Interviewer: The target is a DUF1330 domain-containing protein from Hyphomicrobiales: MAKGYLIAQVTVADREAYARYSEAAGELLKTYGAKVIVRPESAIVKEGNPKARTVIFEFDTFERAKAFWDSPEYDMAKKLRAGAADGDFILIEGVE

The starting nanobody is: QVQLQESGGGLVQAGGSLRLSCAASGRTSGISSIGWYRQAPGKEREFVATITNDGVILYADSVKGRFTISRDNAKNTVYLQMNSLKPEDTAVYYCAAKELNEEGDGFGIDAEPDYWGQGTQVTVSS

The two are predicted to dock like this:
């Protein structure tokens, strides 16, 4: 089956609050078998004005990626970043 | 810098209950979460449950509905209430803590806990 992906582009305003969010979300991502497949610090902007940080998570399936995002546990965790960051979050299916 | 002391392990019959405690001491102000891991003989250590300072609680699927994690901030202690125990829950249970990493690359999904307790044995007989 094709992989699933979560693409996040985020500009962090409150680093402490965002760190608390990312700790909780990271634990949940681990239980969903997600992998970070890029090095966000290596990003080079070539054109446009994207947010400061890009991360891409790979899941075994698109259904797993959707299940992560829709989980009650993630709903709780994402509230920790409310007001702490401006982000775009995209779920997308990979090719076989 | 942070010390974790587990207690409450022991021998219990299947279907029974046990409550583990993890007392944290030392420089605990930088800790973002305290949780429980377990390791059965010949197996890798696996995640059981965690609770963050903000009250986010996560469980491994294998223990959901049977185990409950909680925190007593006055005692700086995290508890794991284990109900409906099964022989496959037999393991050494470890308390573990993570420091908040404000300078990290974000999610920390590959990061291991920073501090570990000595472990406490839980044995569930059939």
């Amino acid at each position: 089956m094709a992989k699933g992906y979560l693409i996040a582009q985020v500009t962090v305003a409150d680093r402490e609050a965002y760190a608390r969010y990312s700790e909780a979300a990271g634990e949940l991502l681990k239980t969903y078998g997600a992998k970070v497949i890029v090095r966000p610090e290596s990003a080079i902007v070539k054109e446009g004005n994207p947010k400061a940080r890009t991360v891409i998570f790979e899941f075994d399936t698109f259904e797993r990626a959707k299940a992560f995002w829709d989980s009650p546990e993630y709903d709780m965790a994402k509230k920790l970043r409310a007001g702490a960051a401006d982000g775009d979050f995209i779920l997308i299916e990979g090719v076989e | 810098q942070v010390q974790l002391q587990e207690s409450g392990g022991g021998l219990v019959q299947a279907g029974g209950s046990l409550r583990l405690s993890c007392a944290a001491s030392g420089r605990t102000s930088g800790i973002s979460s305290i949780g429980w891991y377990r390791q059965a003989p010949g197996k890798e250590r696996e995640f059981v449950a965690t609770i963050t300072n903000d009250g986010v609680i996560l469980y491994a699927d294998s223990v959901k509905g049977r185990f409950t994690i909680s925190r007593d901030n006055a005692k700086n202690t995290v508890y794991l209430q284990m109900n409906s125990l099964k022989p496959e829950d037999t393991a050494v249970y470890y308390c573990a803590a993570k420091e908040l990493n404000e300078e990290g690359d974000g999610f920390g999904i590959d990061a291991e806990p920073d501090y570990w307790g000595q472990g406490t044995q839980v044995t569930v007989s059939s």

Designer: All structures and binding outcomes here are computed, not measured.

Interviewer: The first trial makes three binder mutations: D to G at position 54, E to V at position 102 and A to L at position 111. What happens?

Designer: It ranks worse, with no reliable pose. In the starting design, D54 in CDR2 forms a salt bridge with target R20, while in CDR3, E102 lies against target E16 and A111's backbone hydrogen-bonds to target K30. Glycine cannot keep that bridge, but any of the three could be responsible.

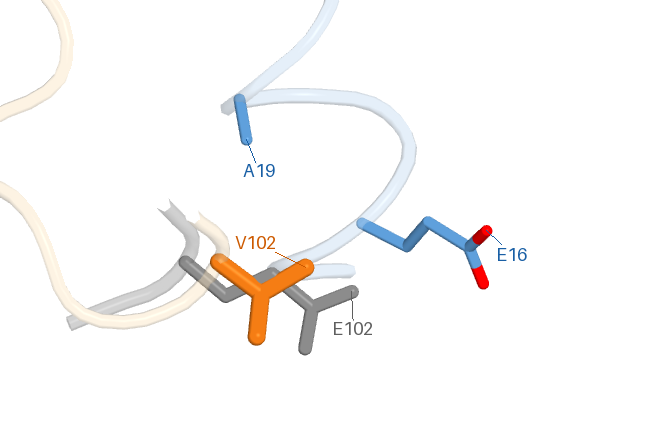
E to V at position 102 near target E16 and A19, with the old side chain gray, the new orange and target residues blue. Throughout, dashed lines are the polar contacts of just the one model drawn; only those that persist from model to model count as bonds in the text.

Interviewer: What about T to A at position 52 with K to E at position 98?

Designer: A predicted loss, and the binder's placement becomes uncertain. Its T52 rests on target A24, and K98 pairs with target E27. A glutamate there would plausibly be repelled by target E23 and E27.

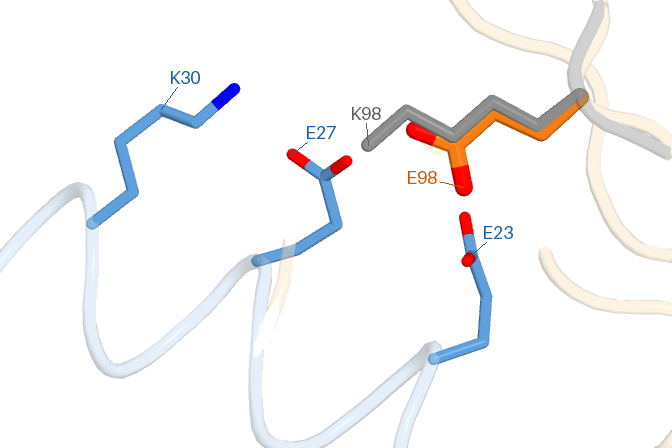
K to E at position 98, overlaid on the earlier pose, with target E23, E27 and K30.

Interviewer: And V to I at position 56 with E to D at position 103?

Designer: This ranks better and becomes the incumbent, the design that subsequent mutations build on. In CDR2, I56 keeps target A77 and L80 and trades A24 for M76. In CDR3, the shorter D103 turns a glancing contact with target R15 into a salt bridge. Either could supply the gain.

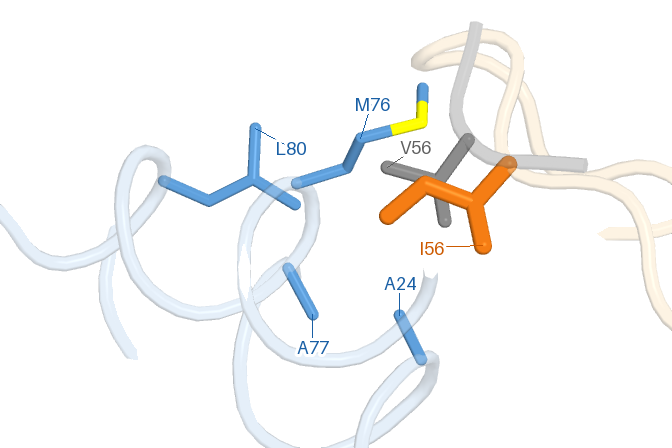
V to I at position 56 among target A24, M76, A77 and L80.

Interviewer: How does S to R at position 32, in CDR1, fare?

Designer: It ranks worse. The serine only grazes target E23. Arginine might seem a natural partner for that acid, but no dependable pose emerges, so the cause is unclear.

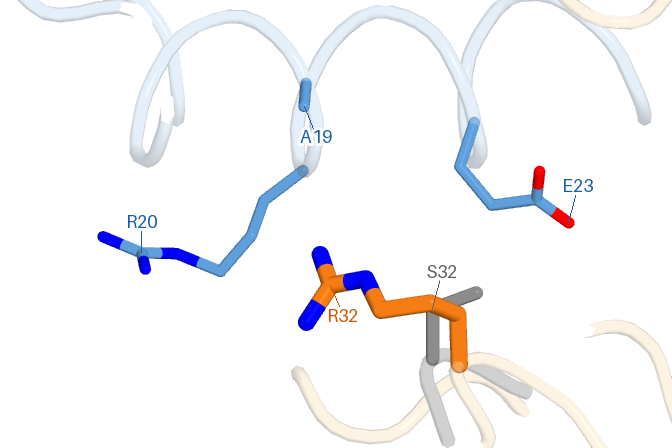
S to R at position 32 near target A19, R20 and E23.

Interviewer: In CDR3, what of K to Q at position 98 and F to H at position 107?

Designer: A large predicted loss, without a settled pose. Glutamine removes the charge that pairs with target E27. Histidine is smaller and more polar than phenylalanine, probably a poor match for the patch formed by target Y21, S22, L29 and F57.

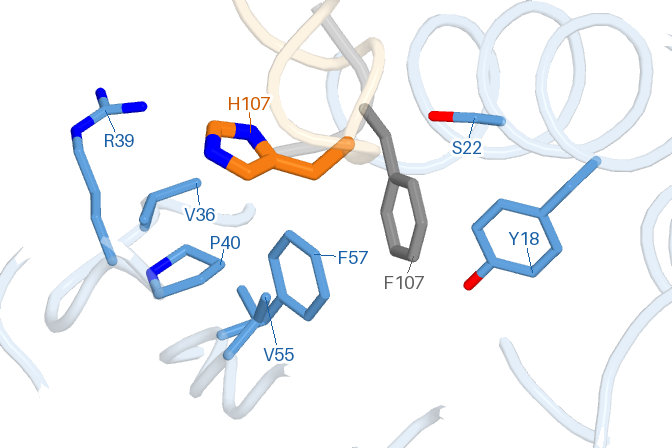
F to H at position 107 near target Y18, S22 and F57.

Interviewer: Take G to Y at position 55, K to Y at position 98, N to I at position 101 and D to Y at position 110.

Designer: Together they rank far worse, and the complex cannot be modelled confidently. Binder G55 and N101 have little contact to lose, but K98 and D110 form salt bridges with target E27 and R39. Tyrosine can replace neither charge.

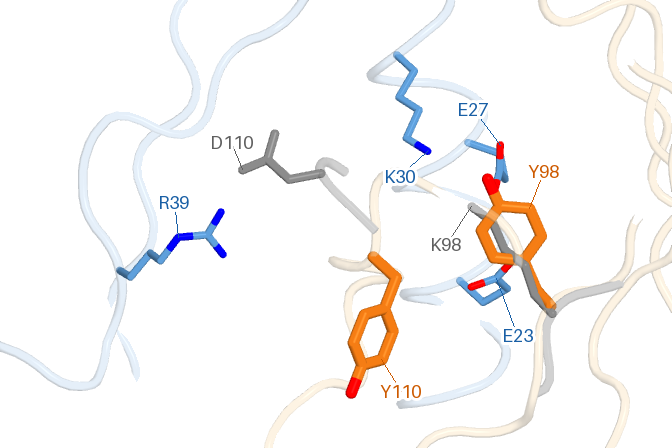
D to Y at position 110 and K to Y at position 98, overlaid on the earlier pose, with target E27 and R39.

Interviewer: How about L to I at position 100, E to L at position 102 and D to S at position 105?

Designer: That CDR3 combination ranks worse. L102 gains a backbone hydrogen bond to target R15, but I100 largely loses leucine's packing against target A19 and R20. The salt bridges from binder D105 to target R53 and from binder D110 to target R39 also disappear.

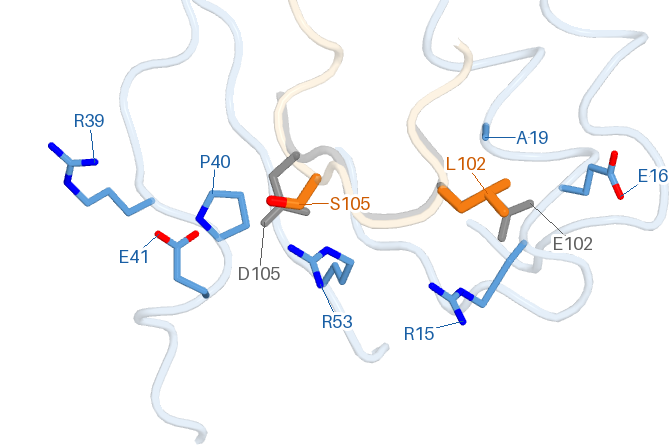
D to S at position 105 and E to L at position 102, with target R15, E16, R39 and R53.

Interviewer: And I to L at position 57, L to V at position 100 and D to P at position 105?

Designer: The predicted loss is large, and no trustworthy pose remains. I57 in CDR2 only skims target E73. Valine shortens the binder's reach toward target A19 and R20, while proline removes the charge facing target R53 and may distort CDR3.

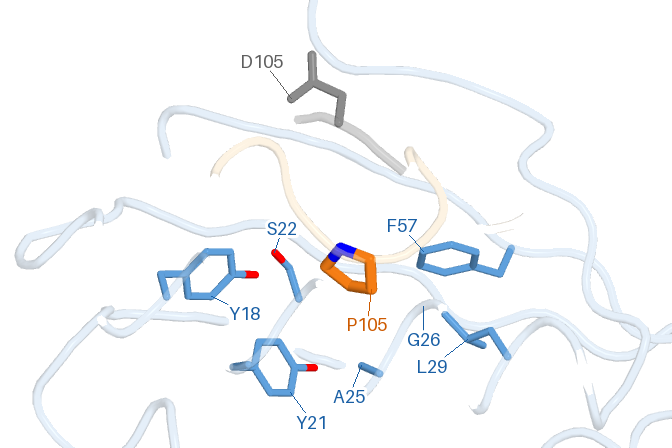
D to P at position 105, overlaid on the earlier pose, with target Y21, S22 and F57.

Interviewer: Next are T to V at position 52, N to E at position 53, L to I at position 58 and F to Y at position 107.

Designer: They rank better, and all four carry forward. In CDR2, V52 settles against target A24, E53 takes over binder D54's salt bridge with target R20, and I58 keeps target E27 and L28. In CDR3, Y107 stays aromatic and adds a hydrogen bond to target Y18. The credit cannot be divided.

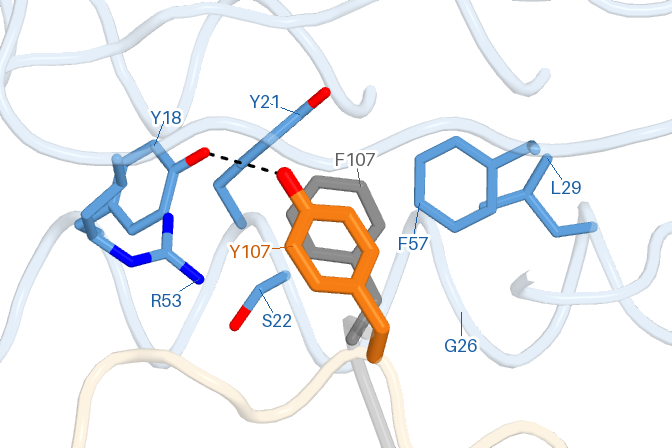
F to Y at position 107 among target Y18, Y21, S22 and F57.

Interviewer: What comes of G to V at position 55, I to N at position 58 and G to Y at position 106?

Designer: A predicted gain, giving a new incumbent. Two glycines with little contact acquire side chains: binder V55 meets target M76, and Y106 hydrogen-bonds to target Y21 while covering S22, A25, L29 and F57. The polar N58 adds a hydrogen bond to target E27. Fuller coverage may outweigh the contacts lost elsewhere.

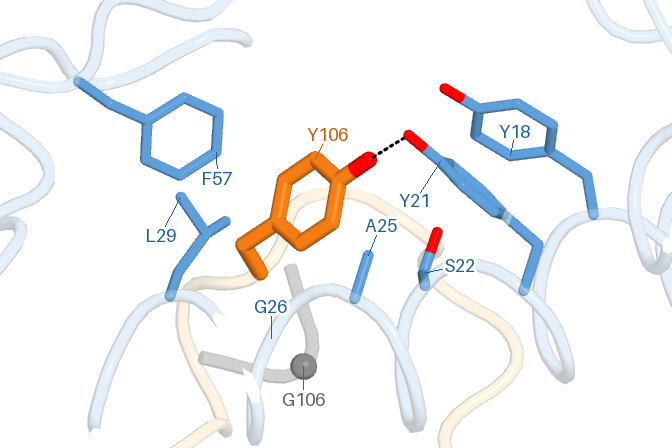
G to Y at position 106, the old binder overlaid on the new pose, with target Y21, A25, L29 and F57.

Interviewer: What does D to N at position 105 do alone?

Designer: It ranks far worse. Aspartate sits against target P40, close to the like charge of E41, so a neutral amide looks harmless. Yet the P40 contact goes, as does binder N58's contact with target T31. These shifts hardly explain so large a drop.

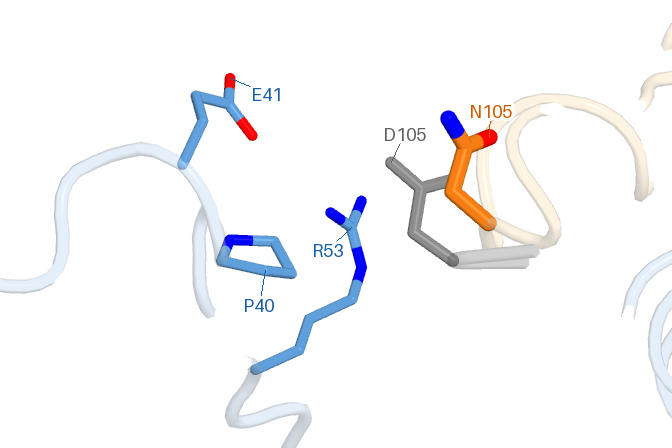
D to N at position 105 near target P40, E41 and R53.

Interviewer: And L to Q at position 100?

Designer: A large predicted loss, leaving the pose undetermined. Leucine lies against target A19 and R20. Since isoleucine and valine also appear in losing trials, both its shape and its nonpolar character probably matter.

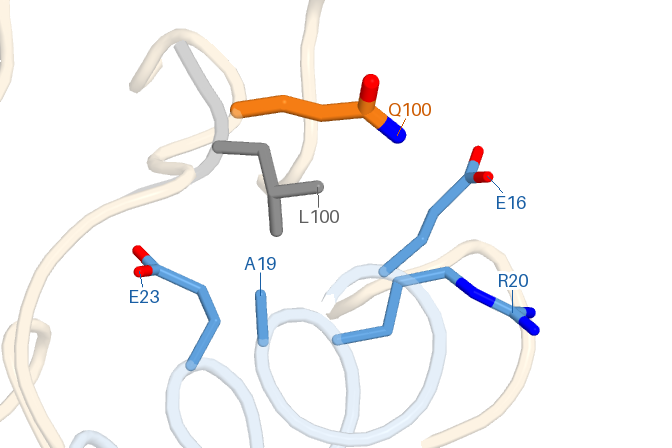
L to Q at position 100 beside target A19 and R20.

Interviewer: What about E to N at position 53 with E to I at position 102?

Designer: The pair ranks worse. The restored asparagine offers target R20 hydrogen bonds instead of a salt bridge, and loses target A24 and L80. I102 gains packing against target E16 and A19. The lost bridge is a plausible cause, though not isolated.

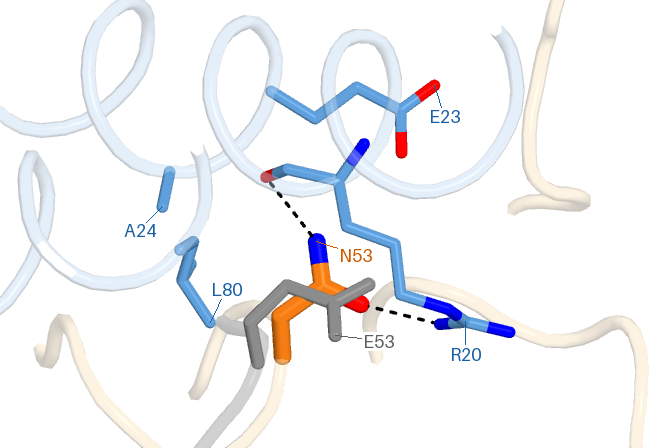
E to N at position 53 near target R20, A24 and L80.

Interviewer: How does I to F at position 109, in CDR3, compare?

Designer: It ranks about the same, so isoleucine stays. The ring keeps target G26 and spreads onto L29, V36 and F57, but broader contact brings no predicted gain.

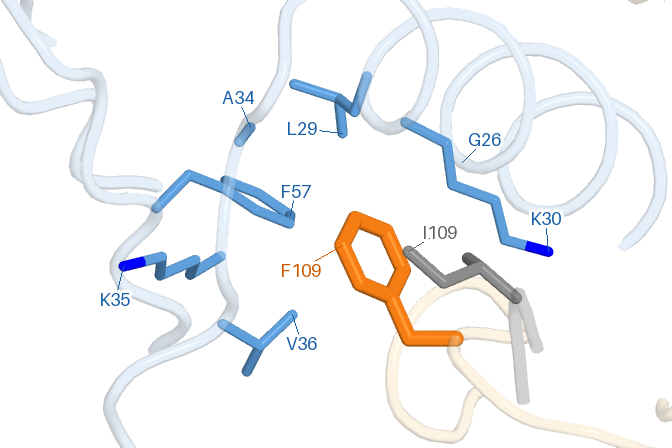
I to F at position 109 among target G26, L29, V36 and F57.

Interviewer: And V to Y at position 52, in CDR2?

Designer: That ranks far worse, with no convincing placement. Valine nestles against target E23, A24 and E27 on a helix, where tyrosine is probably too bulky.

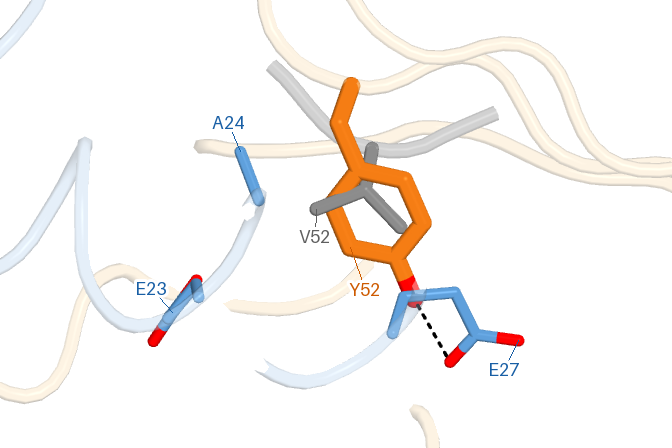
V to Y at position 52 beside target E23, A24 and E27.

Interviewer: What of G to D at position 104, in CDR3?

Designer: It ranks better and becomes the incumbent. Its own contact does not explain why, since it brings a negative charge near target E23. Elsewhere, binder K98 gains a salt bridge with that same E23, and E102 packs against target R15 and E16, so the benefit may come through loop shape.

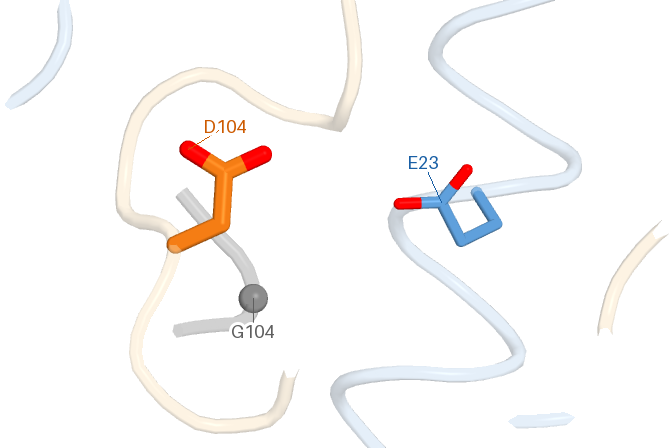
G to D at position 104, the old binder overlaid on the new pose, with target E23.

Interviewer: And G to N at position 108, in the same loop?

Designer: A large predicted loss, with the pose in doubt. The glycine merely brushes target E23. The loop may need its small size or backbone freedom.

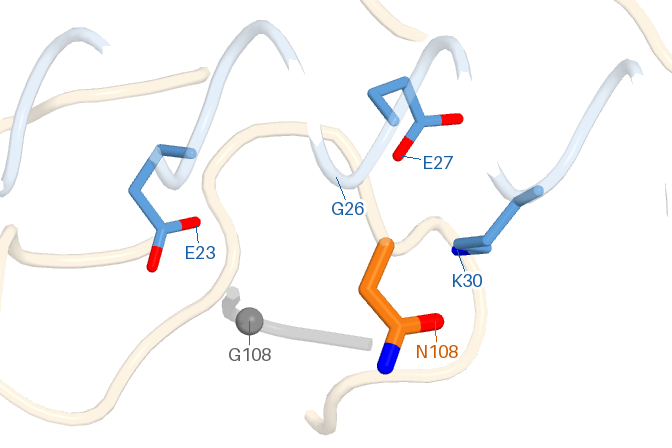
G to N at position 108, overlaid on the earlier pose, with target E23, G26, E27 and K30.

Interviewer: How about T to S at position 50 with E to D at position 102?

Designer: They rank far worse. Each side chain loses just one carbon, but S50 in CDR2 now scarcely reaches target E27. D102 keeps its salt bridge with target R15 yet loses packing against R15, E16 and A19. Preserving polarity and charge is apparently not enough.

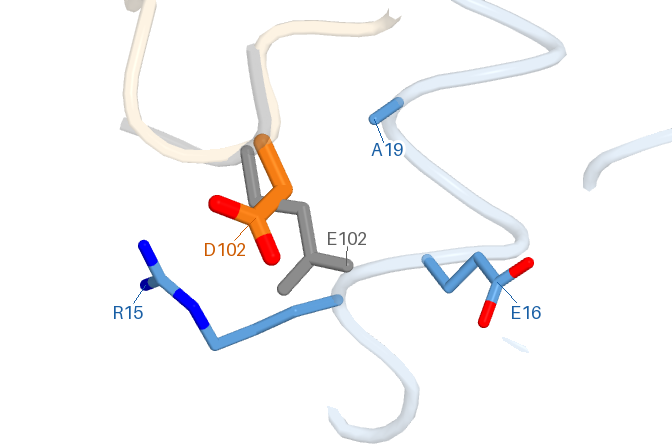
E to D at position 102 near target R15, E16 and A19.

Interviewer: What does D to S at position 105 do alone?

Designer: The ranking is essentially unchanged, and the incumbent stays. Serine loses the salt bridge with target R53 but keeps target P40, which asparagine loses in the earlier design. That packing may matter more than the charge.

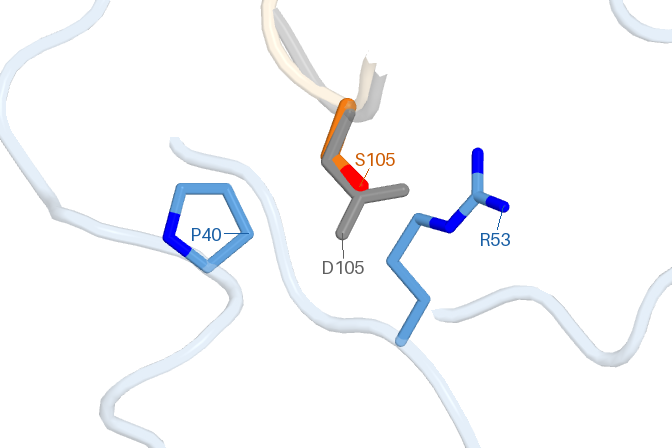
D to S at position 105 beside target P40 and R53.

Interviewer: Which design is best overall?

Designer: The incumbent, which ranks far better than the start and has a confidently predicted interface. It carries V52, E53, V55, I56, N58, D103, D104, Y106 and Y107: QVQLQESGGGLVQAGGSLRLSCAASGRTSGISSIGWYRQAPGKEREFVATIVEDVIINYADSVKGRFTISRDNAKNTVYLQMNSLKPEDTAVYYCAAKELNEDDDYYGIDAEPDYWGQGTQVTVSS

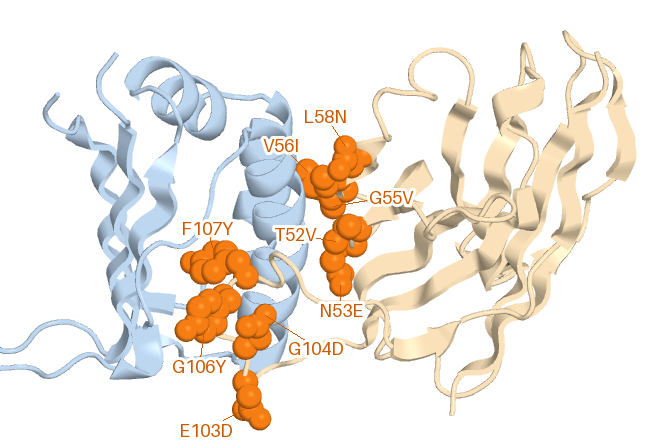
The final complex, with the target pale blue, the binder pale orange and side chains that differ from the start as orange spheres.

Interviewer: So what does this target want from a binder?

Designer: In CDR2, the predictions favor compact nonpolar side chains at 52, 55 and 56 against the target's helices, glutamate at 53 for target R20, and threonine at 50 and asparagine at 58 for target E27.

In CDR3, they favor lysine at 98 for target E23 or E27, leucine at 100 for target A19 and R20, and glutamate at 102 and aspartate at 103 for target R15. Tyrosine suits 107, reaching target Y18, Y21 and F57, and also 106, which in the final model has shifted to target V36, P40 and E41. Aspartate is favored at 104, while 105 accepts aspartate or serine and 109 isoleucine or phenylalanine.

Many of these preferences come from combined mutations. The clearest things to avoid, each a predicted loss alone, are arginine at binder position 32, tyrosine at 52, glutamine at 100, and asparagine at 105 or 108.